# Recognizing a β-strand in a Pseudomonas signal peptide protein

An exposed β-strand poses a twofold chemical problem. Its backbone needs hydrogen-bond partners at regular spacing, while its side chains need neighbours of suitable size and polarity. In this target, a signal peptide protein from Pseudomonas, the strand mixed aromatic rings and leucines with charged glutamates.

Target sequence: MPKSVLRAVATVSFIALSSTAYAYDLPGLNLGNTSFYDGSPAPAGPGWYLEEYLNYAKANRFNDVNGDKLQLPKQDVDVLAVTTQIIYVGQPMANGAMPGITAINTSLAHVDVDDGLGNTALSSRAGFGDLVIGPFLQLPTITRADGSPLLTQRVEADIAIPVGAYDRNRSINPGSNFWSFNPYYAATYWFSPKWSASGRFMYLWNGKNDDPQAGFGNASDTQAGQALHANLTL

Starting 72-residue minibinder: MYIKIEIFDDDDDDSDSADVLADYDEDTKILTIATNDGIYIYNVDKDDVLAALRFFAFQGVKDKKVRILMKL

Co-folded model of the target and the binder:
């Protein structure tokens, strides 16, 4: 089976956070990302887990709504983002499913922006991002006769709570200033011990931003669109 | 104690990750992190293991992505 990849819009890098700063009123966090590989159960059983991603990224190209590069003397952005996720995995229920809940925060620990114009076009702030809470249910692993995995599955419902740092007068913010709801289903299927496919199917609903970025003029609120998304990985 | 660390070199699309082996011995209080670049040894109390993992990760994060997963 060849690998085919349909990536979530939020292969959530802080590059995705940067794109929310360009007058697109989009969520600043990857709401479908979980700590455990695509529907797979916790590797050490029930209990509490901590996951952290430390990601340093550079960008030197930002595009407008048409995909054309912005016309700025410079477009240099350096970002250190830290995503912290705390996960509780509960004991198995009678049917073998394991309930749990996750809490996720992506913070911008350092943001360095240079637009070549004294940052009149691109501007940023560091700080804590929004809080994502995701109750989930890990379905029992379906195994082959030899005990190896055949199918793993998880359902999760992520809620983004707009507590992150947000300044309407800045292009790049850790927080989005709106609620989001992102239920998803994730699964991995093994064709053999060495060959598998994973997939996610997600729905994203975004609430209103009642204090939109200054680039929206006198608008009293904005609302990002809904999305239906699938990601497939081999 | 369960610990998993992944390091992704440079800005590649996460296609390459280096194998990192991490182990904490609660009796000796030795945290060992073995990477392609070397072996790092920390003597820390159990409550400080996360801080040691963060210290290791921040030293290597320039031009890299680091993932830490541990059971608390």
């Amino acid at each position: 089976m060849p690998k085919s990849v349909l990536r979530a819009v939020a292969t959530v890098s802080f590059i995705a956070l940067s794109s929310t700063a360009y007058a697109y009123d989009l969520p600043g966090l990857n709401l479908g990302n979980t700590s455990f590989y695509d529907g797979s159960p916790a590797p050490a059983g029930p209990g509490w887990y901590l996951e952290e991603y430390l990601n340093y990224a550079k960008a030197n190209r930002f595009n407008d709504v048409n995909g054309d590069k912005l016309q700025l003397p410079k477009q240099d952005v350096d970002v250190l983002a830290v995503t912290t996720q705390i996960i509780y995995v509960g004991q198995p229920m009678a049917n073998g499913a394991m309930p749990g809940i996750t809490a996720i925060n992506t913070s911008l620990a350092h943001v360095d922006v240079d637009d070549g114009l004294g940052n009149t076009a691109l501007s940023s702030r560091a700080g804590f991002g929004d809080l994502v809470i995701g109750p989930f249910l890990q379905l029992p692993t379906i195994t082959r006769a030899d005990g190896s995995p055949l199918l793993t599955q998880r359902v999760e419902a992520d809620i983004a709570i707009p507590v992150g740092a947000y300044d309407r007068n800045r292009s790049i913010n850790p927080g989005s200033n709106f609620w989001s709801f992102n239920p998803y289903y994730a699964a991995t299927y093994w064709f053999s011990p060495k060959w598998s496919a994973s997939g996610r199917f997600m729905y994203l609903w975004n609430g209103k931003n009642d204090d939109p970025q200054a680039g929206f003029g006198n608008a009293s609120d904005t609302q990002a669109g809904q999305a239906l998304h699938a990601n497939l990985t081999l | 104690m369960y610990i998993k660390i992944e390091i992704f070199d440079d800005d590649d699309d996460d296609s390459d990750s280096a194998d990192v082996l991490a182990d904490y011995d609660e009796d000796t209080k030795i945290l060992t992190i073995a990477t392609n670049d070397g072996i790092y040894i920390y003597n820390v109390d159990k409550d400080d293991v996360l801080a040691a993992l963060r210290f290791f990760a921040f030293q290597g994060v320039k031009d890299k992505k680091v993932r830490i997963l541990m059971k608390l």

All structures and binding effects described here came from computation, not experiment.

Initially, binder residues V66, I68, M70 and L72 paired through their backbones with target L54, E52, L50 and W48, and a binder helix covered the adjoining side chains. Each design was compared with the parent sequence, the best found up to that point. Residues below belong to the binder unless assigned to the target.

## 1. Y2→S + R54→G + R67→E + L72→M

Y2 rested on target P43 and A44, and L72 against target W48, Y49 and L50. R54 and R67 formed salt bridges with target E52 and E51, respectively, and R67 also hydrogen-bonded to target S35 and Y53.

Computed binding went down sharply, and no reliable pose emerged. Removing both salt bridges and placing a carboxylate near target E51 were plausible causes, although the four effects could not be separated.

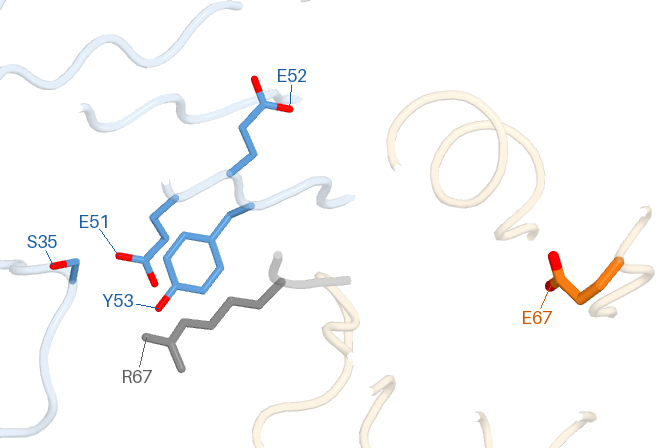
R67→E overlaid on the parent's pose, with the old side chain gray, the new one orange, and target S35, E51, E52 and Y53 blue. These views use one predicted model apiece and draw its polar contacts as dashes; only those that persist from model to model count as bonds in the text.

## 2. L50→K

The binder's L50, on the helix, lay against the target's own L50. With lysine there, the design scored far below the parent sequence and could not be placed with confidence. A leucine–leucine contact excludes water, so a charged group was probably costly to accommodate.

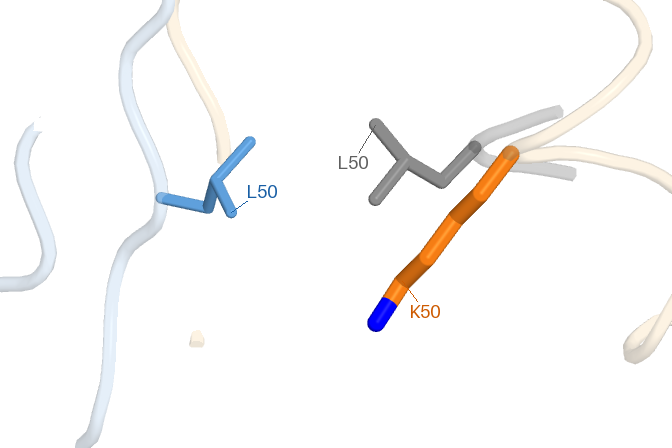
L50→K superimposed on the parent's pose, beside target L50.

## 3. K62→F

K62, in the loop following the helix, had no lasting contact with the target. The design underperformed in silico. Its binding geometry was uncertain, and no lost contact of the lysine explained the decline.

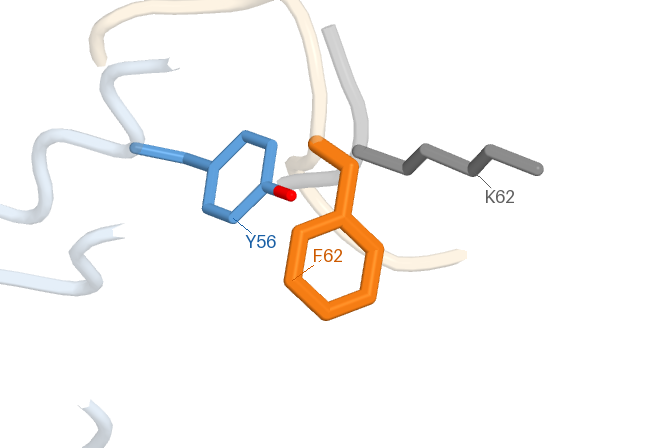
K62→F with target Y56.

## 4. G60→H

G60 ended the helix without steadily touching the target. Histidine was predicted to stabilize the complex and entered the parent sequence. It made no steady contact either, but neighbouring V61 now met target N55, suggesting an indirect effect through the shape of the loop.

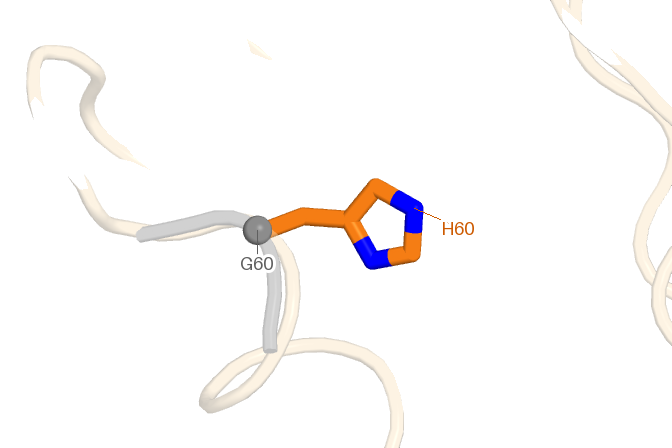
G60→H, with the previous binder overlaid on the new pose and no target residue near enough to draw.

## 5. Y2→H + K65→V

Y2, on the first strand, covered target P43 and A44, while K65, on the pairing strand, leaned on target N55. Computed binding went down, and the pair was discarded.

V65 still reached target N55, but H2 retained only target A44, and R54 lost its packing against target E52. Reduced coverage of the proline may have mattered, though neither substitution was tested alone.

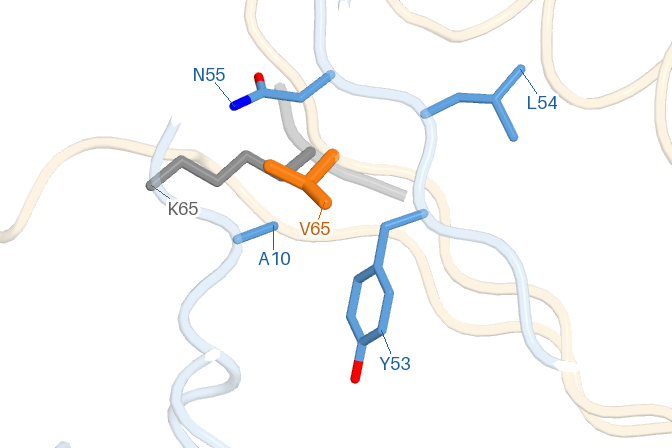
K65→V with target A10, Y53, L54 and N55.

## 6. D10→S + D27→E

Neither of these loop aspartates had a regular partner on the target. The design scored about level with the parent sequence, which was retained. S10 only grazed target Y56 and E27 remained unengaged, consistent with peripheral positions.

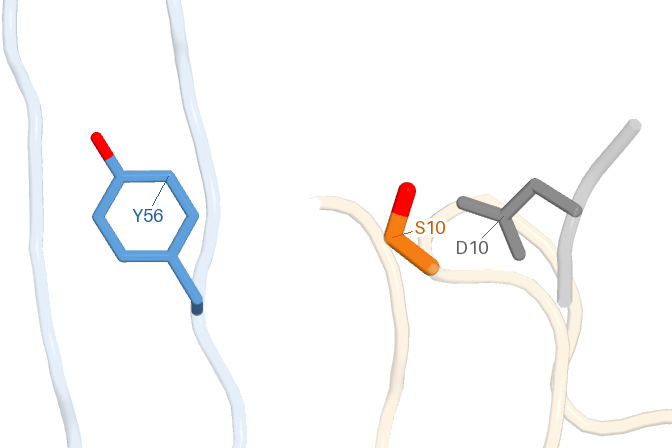
D10→S near target Y56, with the previous binder overlaid on the new pose.

## 7. E6→L + D14→Q + A18→W + K71→M

E6, D14 and A18 lacked steady contacts. K71, late in the pairing strand, hydrogen-bonded to the backbone of target A44 and P46 and lay along target Y49. The combination was predicted to destabilize the complex and was dropped.

The pose shifted, Q14 brushed target T233, and L6 and W18 found no partners. M71 preserved the tyrosine contact but could not donate hydrogen bonds from its side chain, a likely but unisolated contribution to the loss.

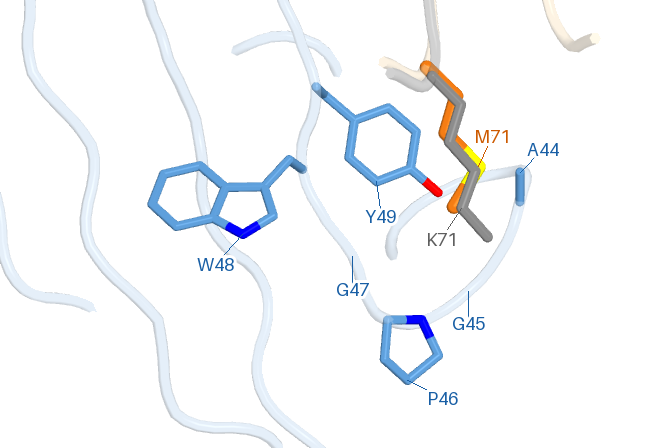
K71→M with target A44, G45, P46, G47, W48 and Y49.

## 8. K64→V + L69→W

Loop residue K64 lightly touched target L54 and Y56, whereas L69, on the pairing strand, nestled among target F36, Y49 and E51. The design underperformed badly in silico and yielded no dependable pose. Tryptophan may have been too bulky for the leucine's space, although a role for V64 could not be excluded.

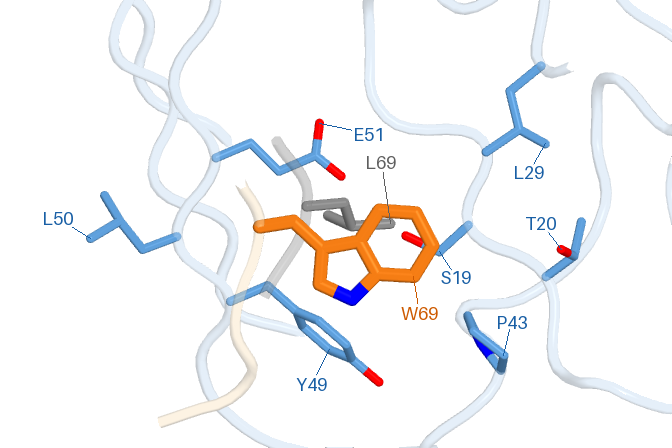
L69→W with target S19, T20, L29, P43, Y49, L50 and E51.

## 9. D14→E

D14 occupied a loop without persistent target contacts. Computed binding was essentially unchanged, and the parent sequence stood. E14 kept the charge and also stayed free, while L69 gained a contact with target P43 that brought no evident benefit.

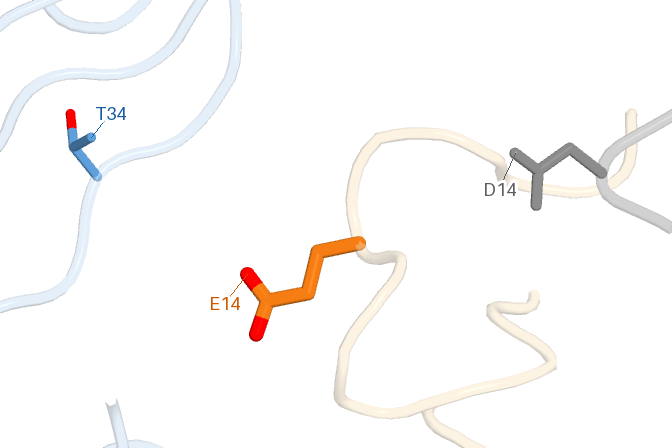
D14→E and target T34, with the previous binder superimposed on the new pose.

## 10. I3→L + S15→V

Neither I3, on the first strand, nor S15, in a loop, consistently engaged the target. The design roughly matched the parent sequence in silico and was not adopted. L3 was a conservative replacement that gained no contact, and V15 merely skimmed target L6, probably burying little surface.

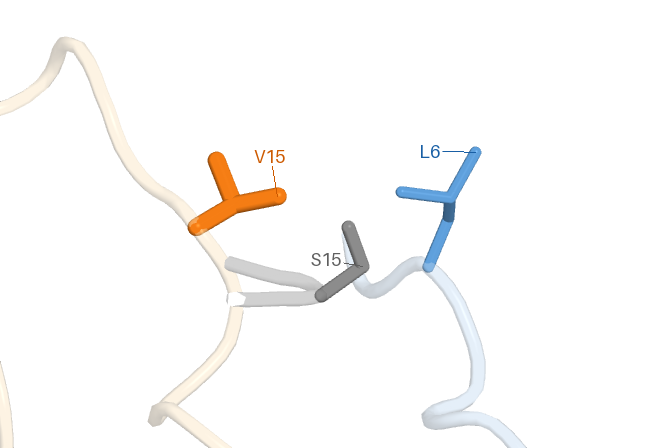
S15→V near target L6, with the previous binder overlaid on the new pose.

## 11. D10→S + D14→E + D16→L + D27→E

All four aspartates sat in loops, without steady target partners. This design scored above the parent sequence and replaced it.

S10 grazed target Y56, E14 brushed target K3 and T233, and K65 gained packing against target Y53. L16 and E27 made no lasting contact. Only D16→L was new, the others having been neutral earlier, but it might have acted in combination with them. Reduced charge in a very acidic loop could have altered its conformation, though the contacts did not settle the cause.

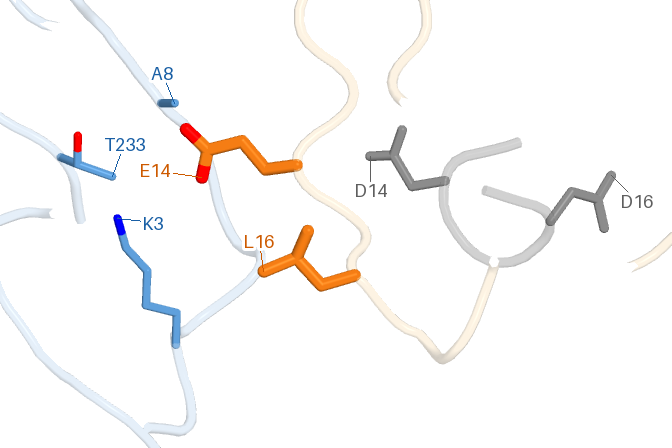
D14→E + D16→L with target K3, A8 and T233, the previous binder overlaid on the new pose.

## 12. K62→L

In the updated parent sequence, loop residue K62 still had no steady partner. Leucine left computed binding about where it was and was not kept. It did settle against target Y56, so an added hydrophobic contact was not in itself enough.

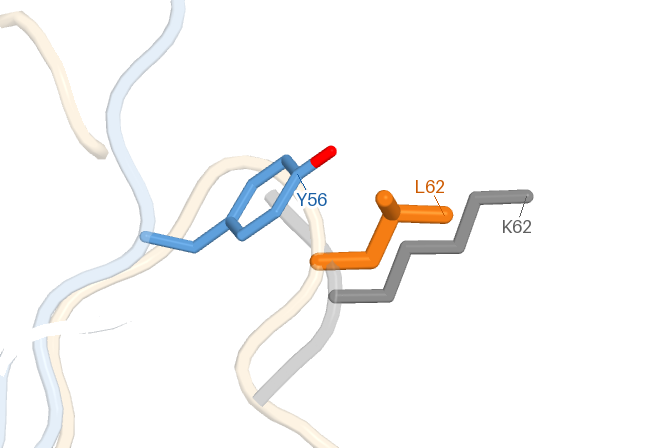
K62→L beside target Y56.

## 13. Y2→F + I41→Q + D45→S + F58→L

Y2 contacted target P43 and A44, and F58, on the helix, now rested on target L80. I41 and D45 were unengaged. The predicted stability of the complex hardly moved, so the parent sequence remained.

F2 preserved both contacts, suggesting that the ring mattered more than its hydroxyl. L58 met target L54, V61 exchanged target L80 for Y56, and R67 gained packing against target E51. These rearrangements may have offset one another.

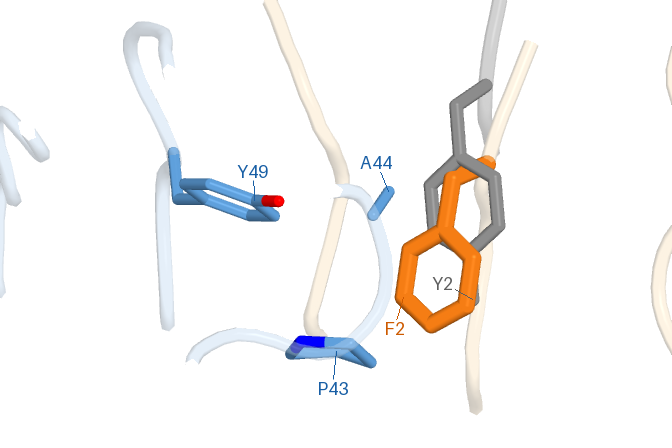
Y2→F with target P43, A44 and Y49.

## 14. K4→E + K62→F

Neither K4, on the first strand, nor K62, in the loop, held a steady target contact. Computed binding went up, and both substitutions were carried forward.

E4 just reached target P43, F62 had no persistent partner, and E6 gained a hydrogen bond to target Y37. Because K62→F alone had underperformed in design 3, the gain presumably depended on K4→E or on the substitutions accumulated since.

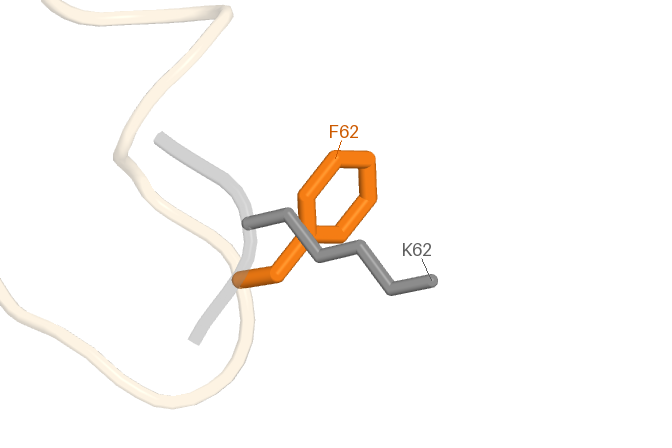
K62→F, with no target residue close enough to draw.

## 15. I41→E + V66→I

I41, on the fourth strand, had no regular target contact, while V66 paired with the backbone of target L54. The design outperformed the parent sequence in silico, and both substitutions were kept.

I66 maintained the backbone pairing, and E41 stayed unengaged. Isoleucine retains the β-branching that suits a strand while adding nonpolar bulk, but the contacts did not show which substitution helped.

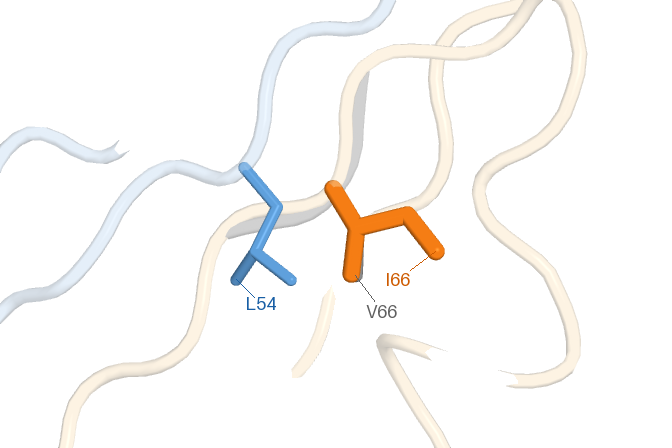
V66→I beside target L54.

## What the predictions favored

Design 15 was the best overall, scoring far above the start with a confidently predicted interface. It carried K4→E + D10→S + D14→E + D16→L + D27→E + I41→E + G60→H + K62→F + V66→I.

Final sequence: MYIEIEIFDSDDDESLSADVLADYDEETKILTIATNDGIYEYNVDKDDVLAALRFFAFQHVFDKKIRILMKL

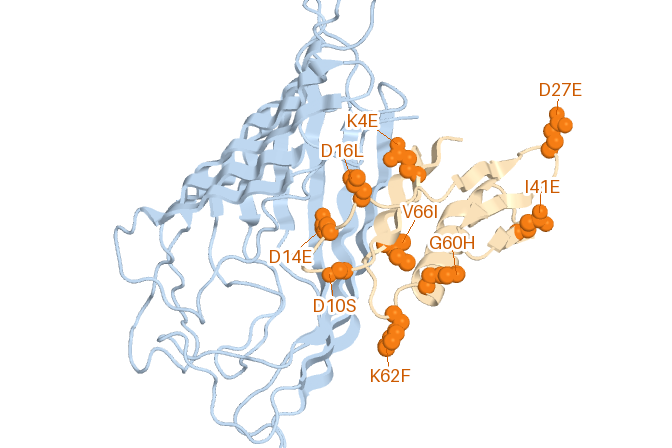
The final complex, with the target pale blue, the binder pale orange, and side chains differing from the start as orange spheres.

In this model, the loop after the helix had joined the interface more fully. F62 lay against target Y56, K64 paired with that residue's backbone, and D63 formed a salt bridge with target K58. Most retained substitutions lay outside the original contacts, whose chemistry was preserved.

The predictions favored a binder strand pairing with the target through positions 64, 66, 68, 70 and 72, supported by nonpolar side chains at 50, 57, 58 and 61 over the target's leucines. They also favored an aromatic ring at 2 against target P43, a leucine-sized residue at 69, arginines at 54 and 67 opposite the target's glutamates, and a hydrogen-bond donor at 71. The clearest thing to avoid was lysine's charge at binder position 50. Combined substitutions further cautioned against losing the salt bridges, enlarging residue 69 or removing the amine at 71.